Mutating a minibinder against RecX

A tyrosine on a loop between helices marks the surface studied here on the regulatory protein RecX from Acidobacteriota. The binder was a 70-residue miniprotein, and a script chose its mutations. Every structure and outcome below was predicted by a model, and none was measured.

Target sequence: MWRKRSGTPDETKRVVKDAERSRSRTMNRAVRLLAAKPRSVRELRERLLEKLWTDETIVDAVIEKLKGYKYLDDEQFARDVAVSKLRQKPQGKRRLQQSMSQKKLDKDVVDRAIAEAFETMPENELIDQAIAKRLRLKGRPETREDTKKFYDHLLRQGFGFDLIREKISTVVKARFDEESGGDD

Starting binder: DEGLSDDERLSKRAHRRALRRLRIRLIARFVRANGLEGGDDSDSDPNDGATDRFIESYLPAASRAIGALA

The predicted pose of the binder on its target:
């Protein structure tokens, strides 16, 4: 039988001999894990349960204590992840949702964090950054095929359909006054 | 949202974020200052209960000190 798990304990061997010692030891390990990096509640819970000398009841009590002291906060963790991802790459709501879906966070927490991140980094400003970059690399779209490629690119970056349509129509019409305006 | 202006709401969020970051930095400094880094995957018990109780006693004090800055 090949090993299926890294850090997944054999639950038949889980034994808590001294509940108070286990609780104290679990708190100590939780503190060290949080000192190493920010973590969601679910990630911390899974990491603590990797050890056979603790159990779900003890781990959940430790987690509630840390929440009460304000050392754990999934809302803030999700917000920080969302902002970090937007700073790394301007992107739309749909792509950000997809990239955060694997962060062991509740969906409503993720959705609120994304909304809050866009309050300070609006999607309509981020798409302008993406458009400016594409214009520098590929130039202004001149054919229907170029316009479709431009649209498909922005769609892949996760921007909303209506927002893309609005922005692309502006890019196309920007030539209007310089080259074609006199013929209308 | 609660009758607050947009500027007041954003400032309040920024303040809460700063306090949470400070709490995490204090834990990290405490862990480093007491030589408690590493060993998070150990199956053996690497310390006695006195060390664990010392760490645990720090958590509420640090949380209250940060809360007083609010």
């Amino acid at each position: 039988m090949w090993r299926k798990r890294s850090g997944t304990p054999d639950e038949t061997k889980r034994v808590v001999k001294d509940a108070e010692r286990s609780r104290s030891r679990t708190m100590n390990r939780a503190v060290r894990l949080l000192a190493a990096k920010p973590r969601s509640v679910r990630e911390l819970r899974e990491r603590l349960l990797e050890k056979l000398w603790t159990d779900e009841t003890i781990v959940d009590a430790v987690i509630e204590k840390l929440k009460g002291y304000k050392y754990l906060d999934d809302e803030q963790f999700a917000r920080d992840v969302a902002v970090s991802k937007l700073r790394q790459k301007p992107q739309g709501k749909r792509r950000l949702q997809q990239s955060m879906s694997q962060k062991k966070l509740d969906k409503d927490v993720v959705d609120r964090a994304i909304a809050e991140a866009f309050e300070t980094m609006p999607e309509n400003e981020l798409i302008d950054q993406a458009i400016a970059k594409r214009l520098r690399l590929k130039g202004r779209p001149e054919t229907r095929e170029d316009t479709k490629k431009f649209y498909d690119h922005l769609l892949r970056q996760g921007f909303g359909f209506d927002l893309i349509r609005e922005k692309i129509s502006t890019v196309v019409k920007a030539r209007f006054d310089e080259e074609s305006g006199g013929d209308d | 949202d609660e009758g607050l202006s947009d500027d007041e709401r954003l400032s309040k969020r920024a303040h809460r974020r700063a306090l949470r970051r400070l709490r995490i930095r204090l834990i990290a400094r405490f862990v480093r200052a007491n030589g408690l880094e590493g060993g998070d995957d150990s199956d053996s018990d690497p310390n006695d209960g006195a060390t664990d109780r010392f760490i645990e006693s720090y958590l509420p004090a640090a949380s209250r000190a940060i809360g007083a800055l609010a």

Trial 1. The mutation p.Pro46Gln changed a binder loop residue with no assignable contacts, since the starting design could not be placed reliably on the target. The model rated the interface about the same. Placement remained uncertain, and the start stayed the running best.

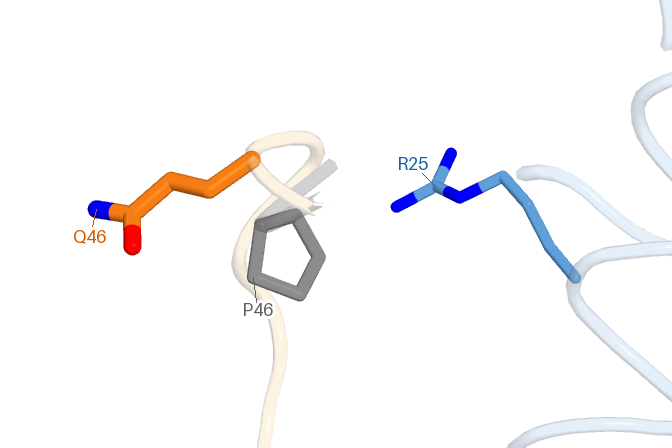
The p.Pro46Gln site with target Arg25, showing the old side chain in gray, the new one in orange and the target residue in blue. Only one of the repeated predictions is pictured each time, with dashes for its possible hydrogen bonds; the discussion ignores those that don't recur across predictions.

Trial 2. Next came p.Asp48Glu, lengthening an acid in binder helix 2 whose partners were likewise unknown. The predicted call was no real change in binding. There was still no dependable pose to interpret, and the mutation was dropped.

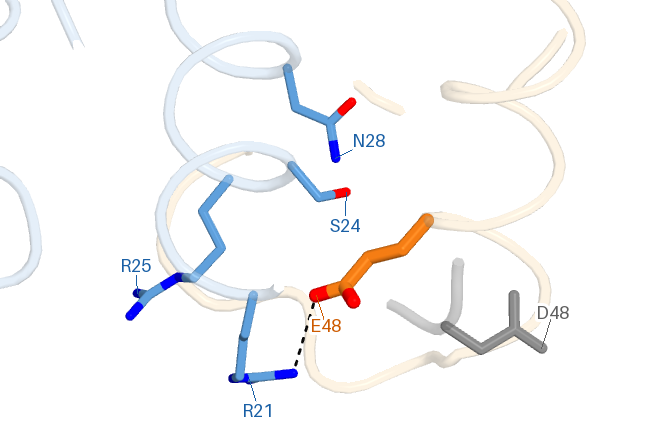
The p.Asp48Glu site with target Arg21, Ser24, Arg25 and Asn28, the old binder laid onto the new pose.

Trial 3. In binder helix 1, p.Ile24Phe replaced an isoleucine with no defined contacts. With it, the binder was predicted to bind far more avidly. A confident pose emerged, with Phe24 against target Leu34 and Pro38, suggesting that the broad ring anchored the helix on this nonpolar patch. This became the running best.

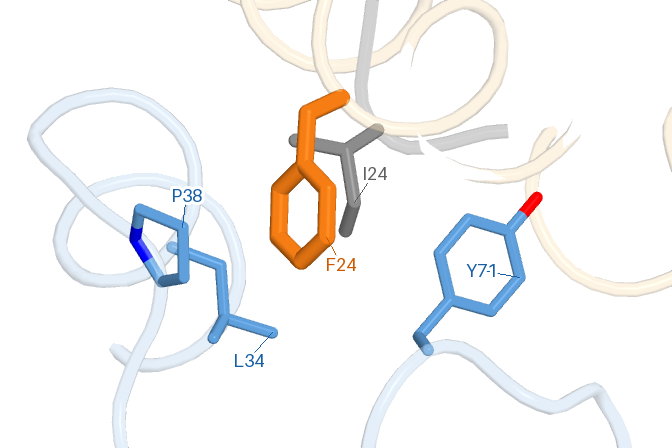
The p.Ile24Phe site with target Leu34, Pro38 and Tyr71.

Trial 4. The mutation p.Arg20Trp removed a helix 1 arginine that touched target Gln76 and formed a salt bridge with Asp80. The model indicated a stronger interface, and the mutation was kept. Trp20 spread across target Pro38, Tyr71, Asp73, Gln76, Phe77 and Asp80, while binder Arg21 took over the salt bridge. The indole probably buried more surface without sacrificing the charge pairing.

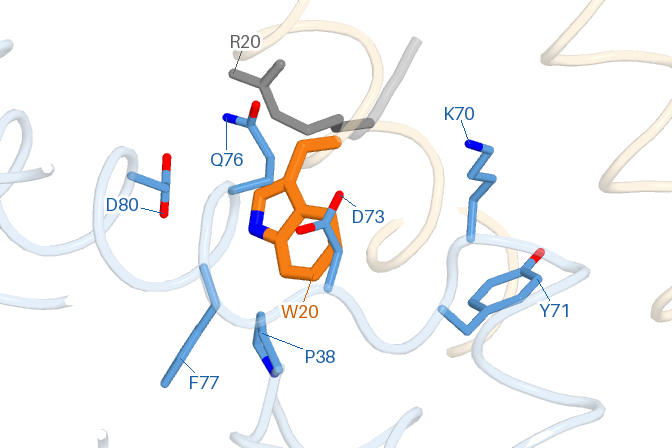
The p.Arg20Trp site with target Pro38, Tyr71, Asp73, Gln76, Phe77 and Asp80.

Trial 5. In helix 2, p.Asp52Ala trimmed a residue resting on target Ser24. The predicted call was enhanced binding, giving a new running best. Ala52 still met Ser24 and added a backbone hydrogen bond to target Asn28, while binder Arg16 reached target Gln76 and Arg79. A small side chain may have let the helix settle closer.

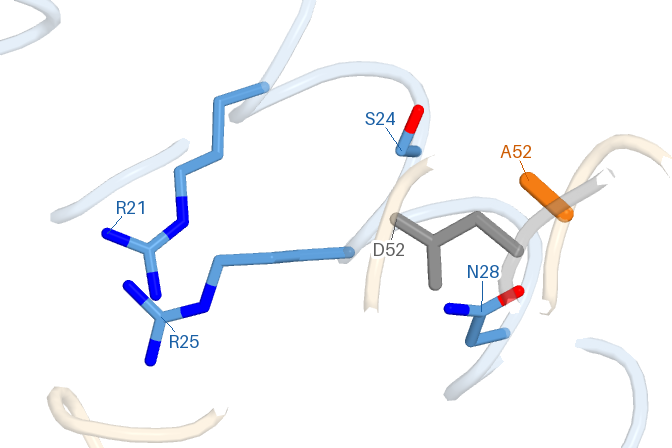
The p.Asp52Ala site with target Arg21, Ser24, Arg25 and Asn28.

Trial 6. The mutation p.Leu59Tyr altered a helix 2 leucine lying against target Tyr69 and Tyr71. The resulting binder was expected to bind far less avidly and was set aside. Tyr59 touched both tyrosines, but binder Arg16 lost target Gln76 and Arg79. The bulkier ring perhaps shifted the binder, though the contacts hardly explained so large a drop.

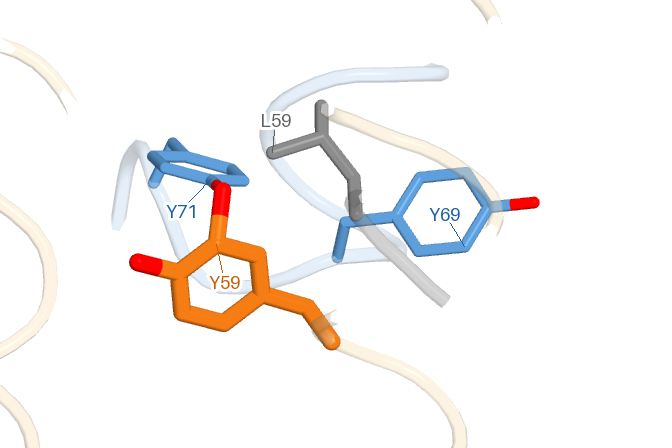
The p.Leu59Tyr site with target Tyr69 and Tyr71, the old binder laid onto the new pose.

Trial 7. With p.Ala52Val, a branched residue replaced the alanine that touched target Ser24 and made a backbone hydrogen bond to Asn28. The modelled interface weakened, so alanine stayed. Val52 contacted both residues but lost the hydrogen bond. Since aspartate had also lacked it, the position seemed to suit only a small side chain.

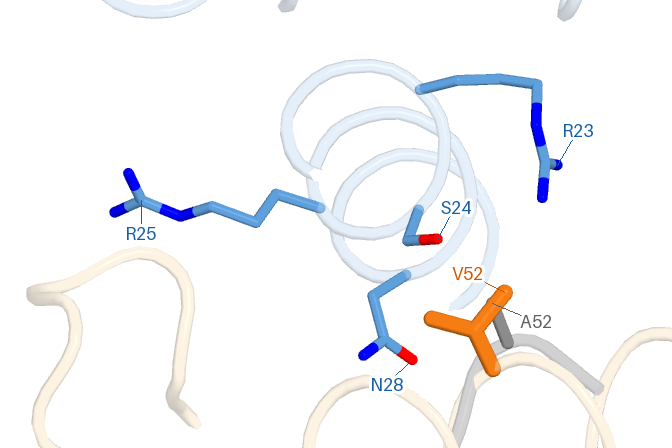
The p.Ala52Val site with target Arg23, Ser24, Arg25 and Asn28.

Trial 8. This trial paired p.Trp20Tyr and p.Ile27Tyr in helix 1. Trp20 had covered target Pro38, Asp73, Gln76, Phe77 and Asp80, and Ile27 had met target Val31 and Tyr71. The prediction was sharply reduced binding, and neither was kept. Tyr20 retained only Gln76 and Asp80, whereas Tyr27 added target Leu34 and Ala35. Lost coverage at binder position 20 or crowding at 27 could have been responsible.

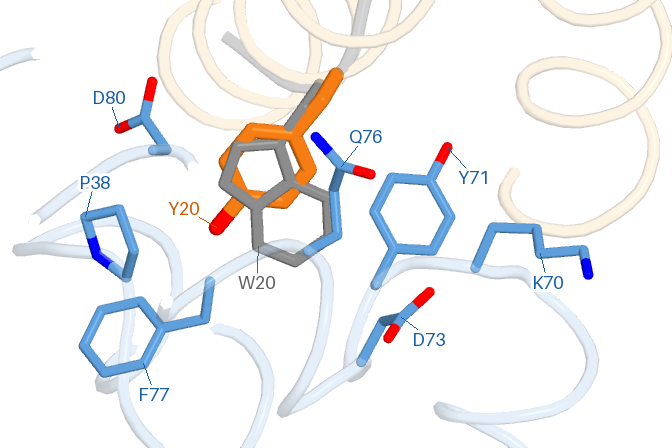
The p.Trp20Tyr site with target Pro38, Asp73, Gln76, Phe77 and Asp80.

Trial 9. The mutations p.Arg16His and p.Thr51Ser came together. Arg16, in helix 1, had hydrogen-bonded to target Gln76, paired with Glu116 and lain against the like-charged Arg79; Thr51, in helix 2, had touched target Asn28. The binder was predicted to bind less avidly, and both were dropped. His16 only grazed Gln76, Ser51 hydrogen-bonded to target Arg32, and binder Asp48 lost its salt bridge to target Arg21. The two effects could not be separated.

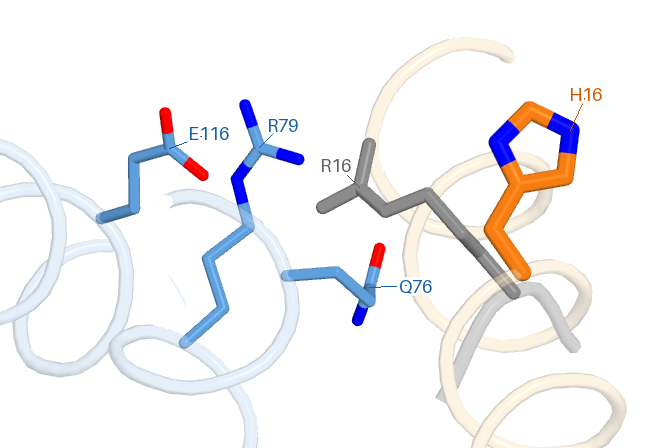
The p.Arg16His site with target Gln76, Arg79 and Glu116.

Trial 10. In a binder loop, p.Leu36Gln replaced a leucine that only brushed target Arg32. The model reported a weaker interface, so leucine stayed. Gln36 made equally little contact, while binder Arg23 lost its hydrogen bond to target Tyr69 and binder Phe24 lost target Tyr71. Local contacts did not explain the result, which may have been indirect.

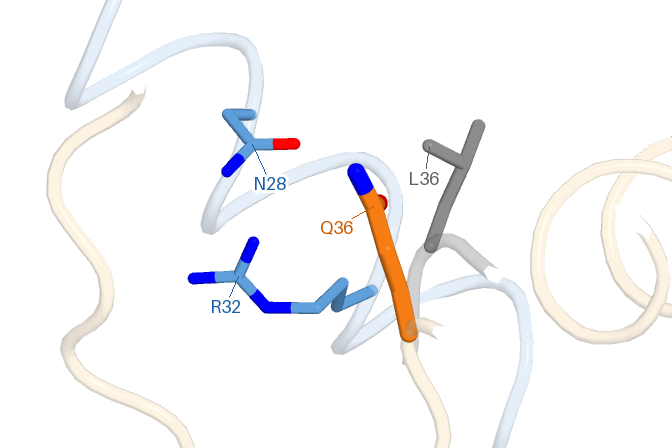
The p.Leu36Gln site with target Asn28 and Arg32.

Trial 11. On its own, p.Arg16Gln removed the arginine that reached target Gln76, Arg79 and Glu116. The predicted call was essentially unchanged binding, and the running best stood. Gln16 scarcely reached Gln76, so the arginine's contacts appeared dispensable. That cast some suspicion on p.Thr51Ser in trial 9, although histidine might have carried its own cost.

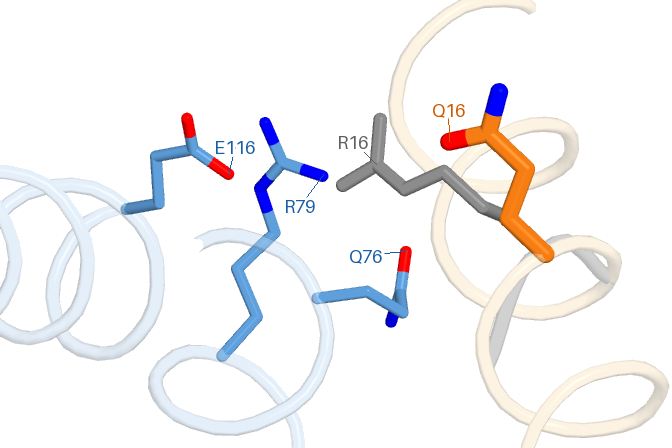
The p.Arg16Gln site with target Gln76, Arg79 and Glu116.

Trial 12. Here p.Arg21Phe accompanied p.Glu56Trp. Binder Arg21, in helix 1, had paired with target Asp80 and hydrogen-bonded to Ser84. Binder Glu56, in helix 2, had formed salt bridges with target Arg23 and Lys65, touched Met27 and hydrogen-bonded to Tyr69. Far less avid binding was expected, and the pair was discarded. Phe21 lay on target Asp80 and Trp56 on target Arg23, Met27 and Lys65, without those polar bonds. Bulk apparently could not replace charge pairing at one or both positions.

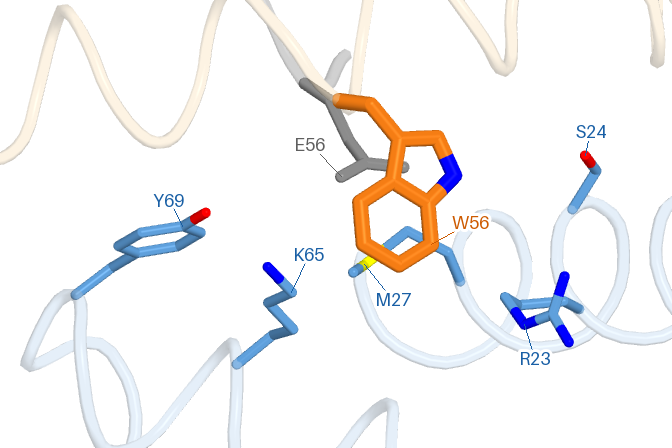
The p.Glu56Trp site with target Arg23, Met27, Lys65 and Tyr69.

Trial 13. The mutation p.Ser63Phe enlarged a helix 2 serine that touched target Tyr69 and hydrogen-bonded to its backbone. The computed interface was weaker, and serine was retained. Phe63 found no lasting partner, so the change probably gave up a useful hydrogen bond with no local packing in return.

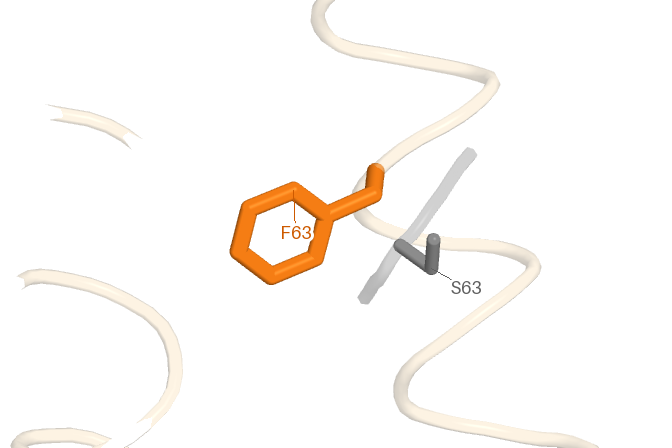
The p.Ser63Phe site, the old binder laid onto the new pose, with no target residue near enough to draw.

Trial 14. In helix 2, p.Ile55Val was combined with p.Glu56Met. Ile55 had rested on target Asn28 and Val31, and Glu56 had engaged target Arg23, Met27, Lys65 and Tyr69. Predicted binding fell steeply, and neither was kept. Val55 held only Val31, and Met56 made no stable contact. Both variants lacking Glu56 had now fared badly, which suggested that its charge mattered, though neither isolated it.

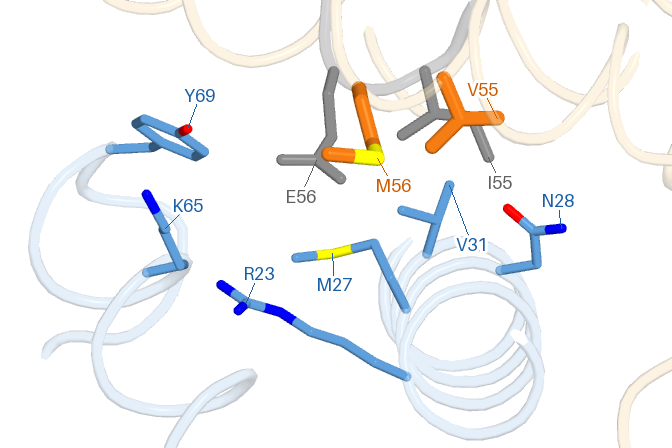
The p.Ile55Val and p.Glu56Met sites with target Arg23, Met27, Asn28, Val31, Lys65 and Tyr69.

Trial 15. The mutation p.Arg23Glu reversed the charge of a binder helix 1 residue that hydrogen-bonded to the backbone of target Tyr69 and lay along Lys70 and Tyr71. The binder was predicted to bind far less avidly, so arginine stayed. The variant could no longer be placed reliably. Glutamate cannot donate a hydrogen bond to a backbone carbonyl and has a shorter reach, which plausibly released the target loop.

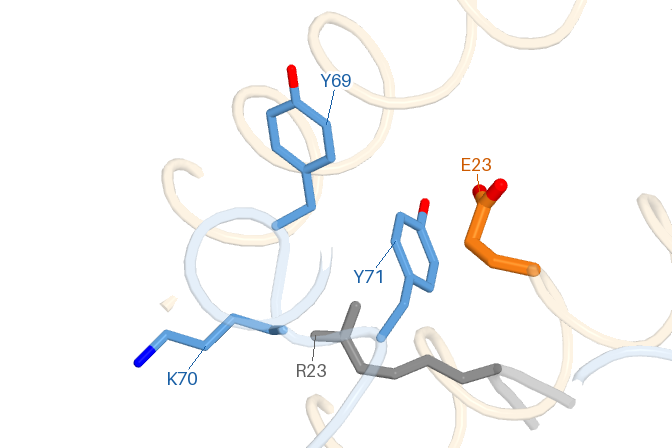
The p.Arg23Glu site with target Tyr69, Lys70 and Tyr71.

Trial 16. This trial joined p.Ile27Leu and p.Asp48Pro. Ile27 had touched target Val31 and Tyr71, while Asp48 had made salt bridges to target Arg21 and Arg25 and a backbone hydrogen bond to Asn28. The model indicated a stronger interface, and both entered the running best. Leu27 met target Leu34, Ala35 and Tyr71; Pro48 rested on both arginines and kept the hydrogen bond. Leucine may have fitted the nonpolar patch better, or proline may have stiffened the beginning of helix 2, but neither was tested alone.

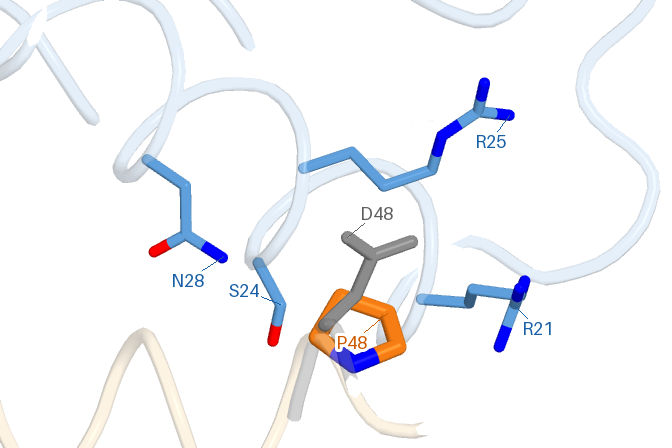
The p.Asp48Pro site with target Arg21, Ser24, Arg25 and Asn28.

Trial 17. In helix 1, p.Arg13Lys exchanged an arginine that formed salt bridges with target Glu116 and Glu119. The predicted call was little change in binding, and the running best stood. Lys13 still touched Glu116 and paired with Glu119, so a preserved positive charge seemed sufficient.

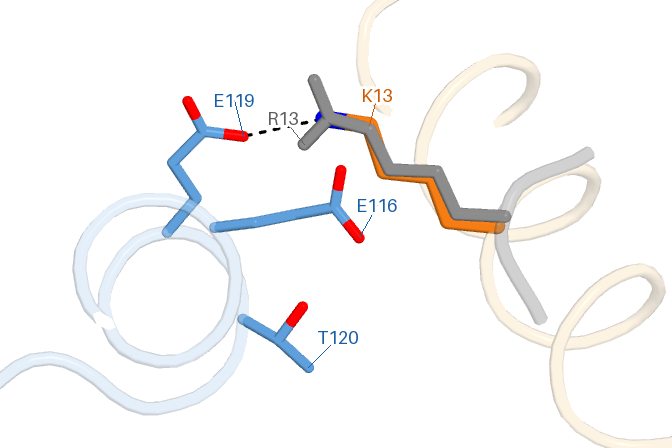
The p.Arg13Lys site with target Glu116, Glu119 and Thr120.

The best design overall carried p.Arg20Trp, p.Ile24Phe, p.Ile27Leu, p.Asp48Pro and p.Asp52Ala. It ranked far above the start, with a confidently predicted interface.

Final binder: DEGLSDDERLSKRAHRRALWRLRFRLLARFVRANGLEGGDDSDSDPNPGATARFIESYLPAASRAIGALA

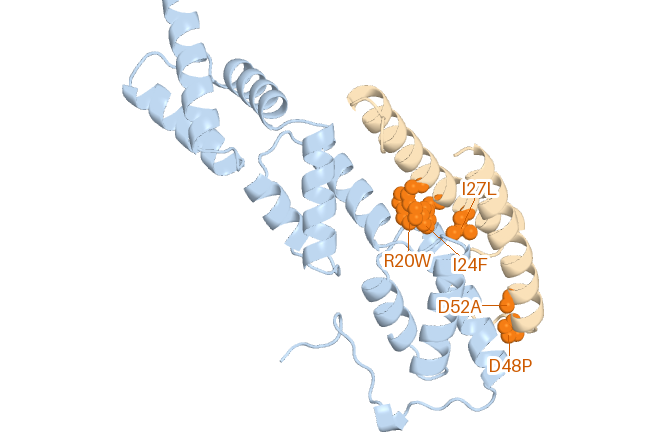
The final complex, with the target in pale blue, the binder in pale orange and the side chains that differ from the start as orange spheres.

On binder helix 1, the predictions favored large aromatic residues: Phe24 on target Leu34, Pro38 and Tyr71, and Trp20 reaching from target Pro38 to Phe77 and Asp80. Leucine suited binder position 27, at least alongside Pro48. Binder Arg23 held the backbone of target Tyr69 and Lys70, and binder Arg21, never tested alone, complemented target Asp80. Lysine at binder position 13 and glutamine at 16 were tolerated.

On helix 2, the predictions favored a small Ala52 beside target Ser24 and Asn28, an aliphatic Leu59 against target Tyr69 and Tyr71, a hydrogen-bonding Ser63, and probably an acidic Glu56 between target Arg23 and Lys65. The binder changes they argued against were an acid at 23, glutamine at 36, valine or aspartate at 52, tyrosine at 59, phenylalanine at 63, and exchanging the charges at 21 and 56 together for aromatic bulk.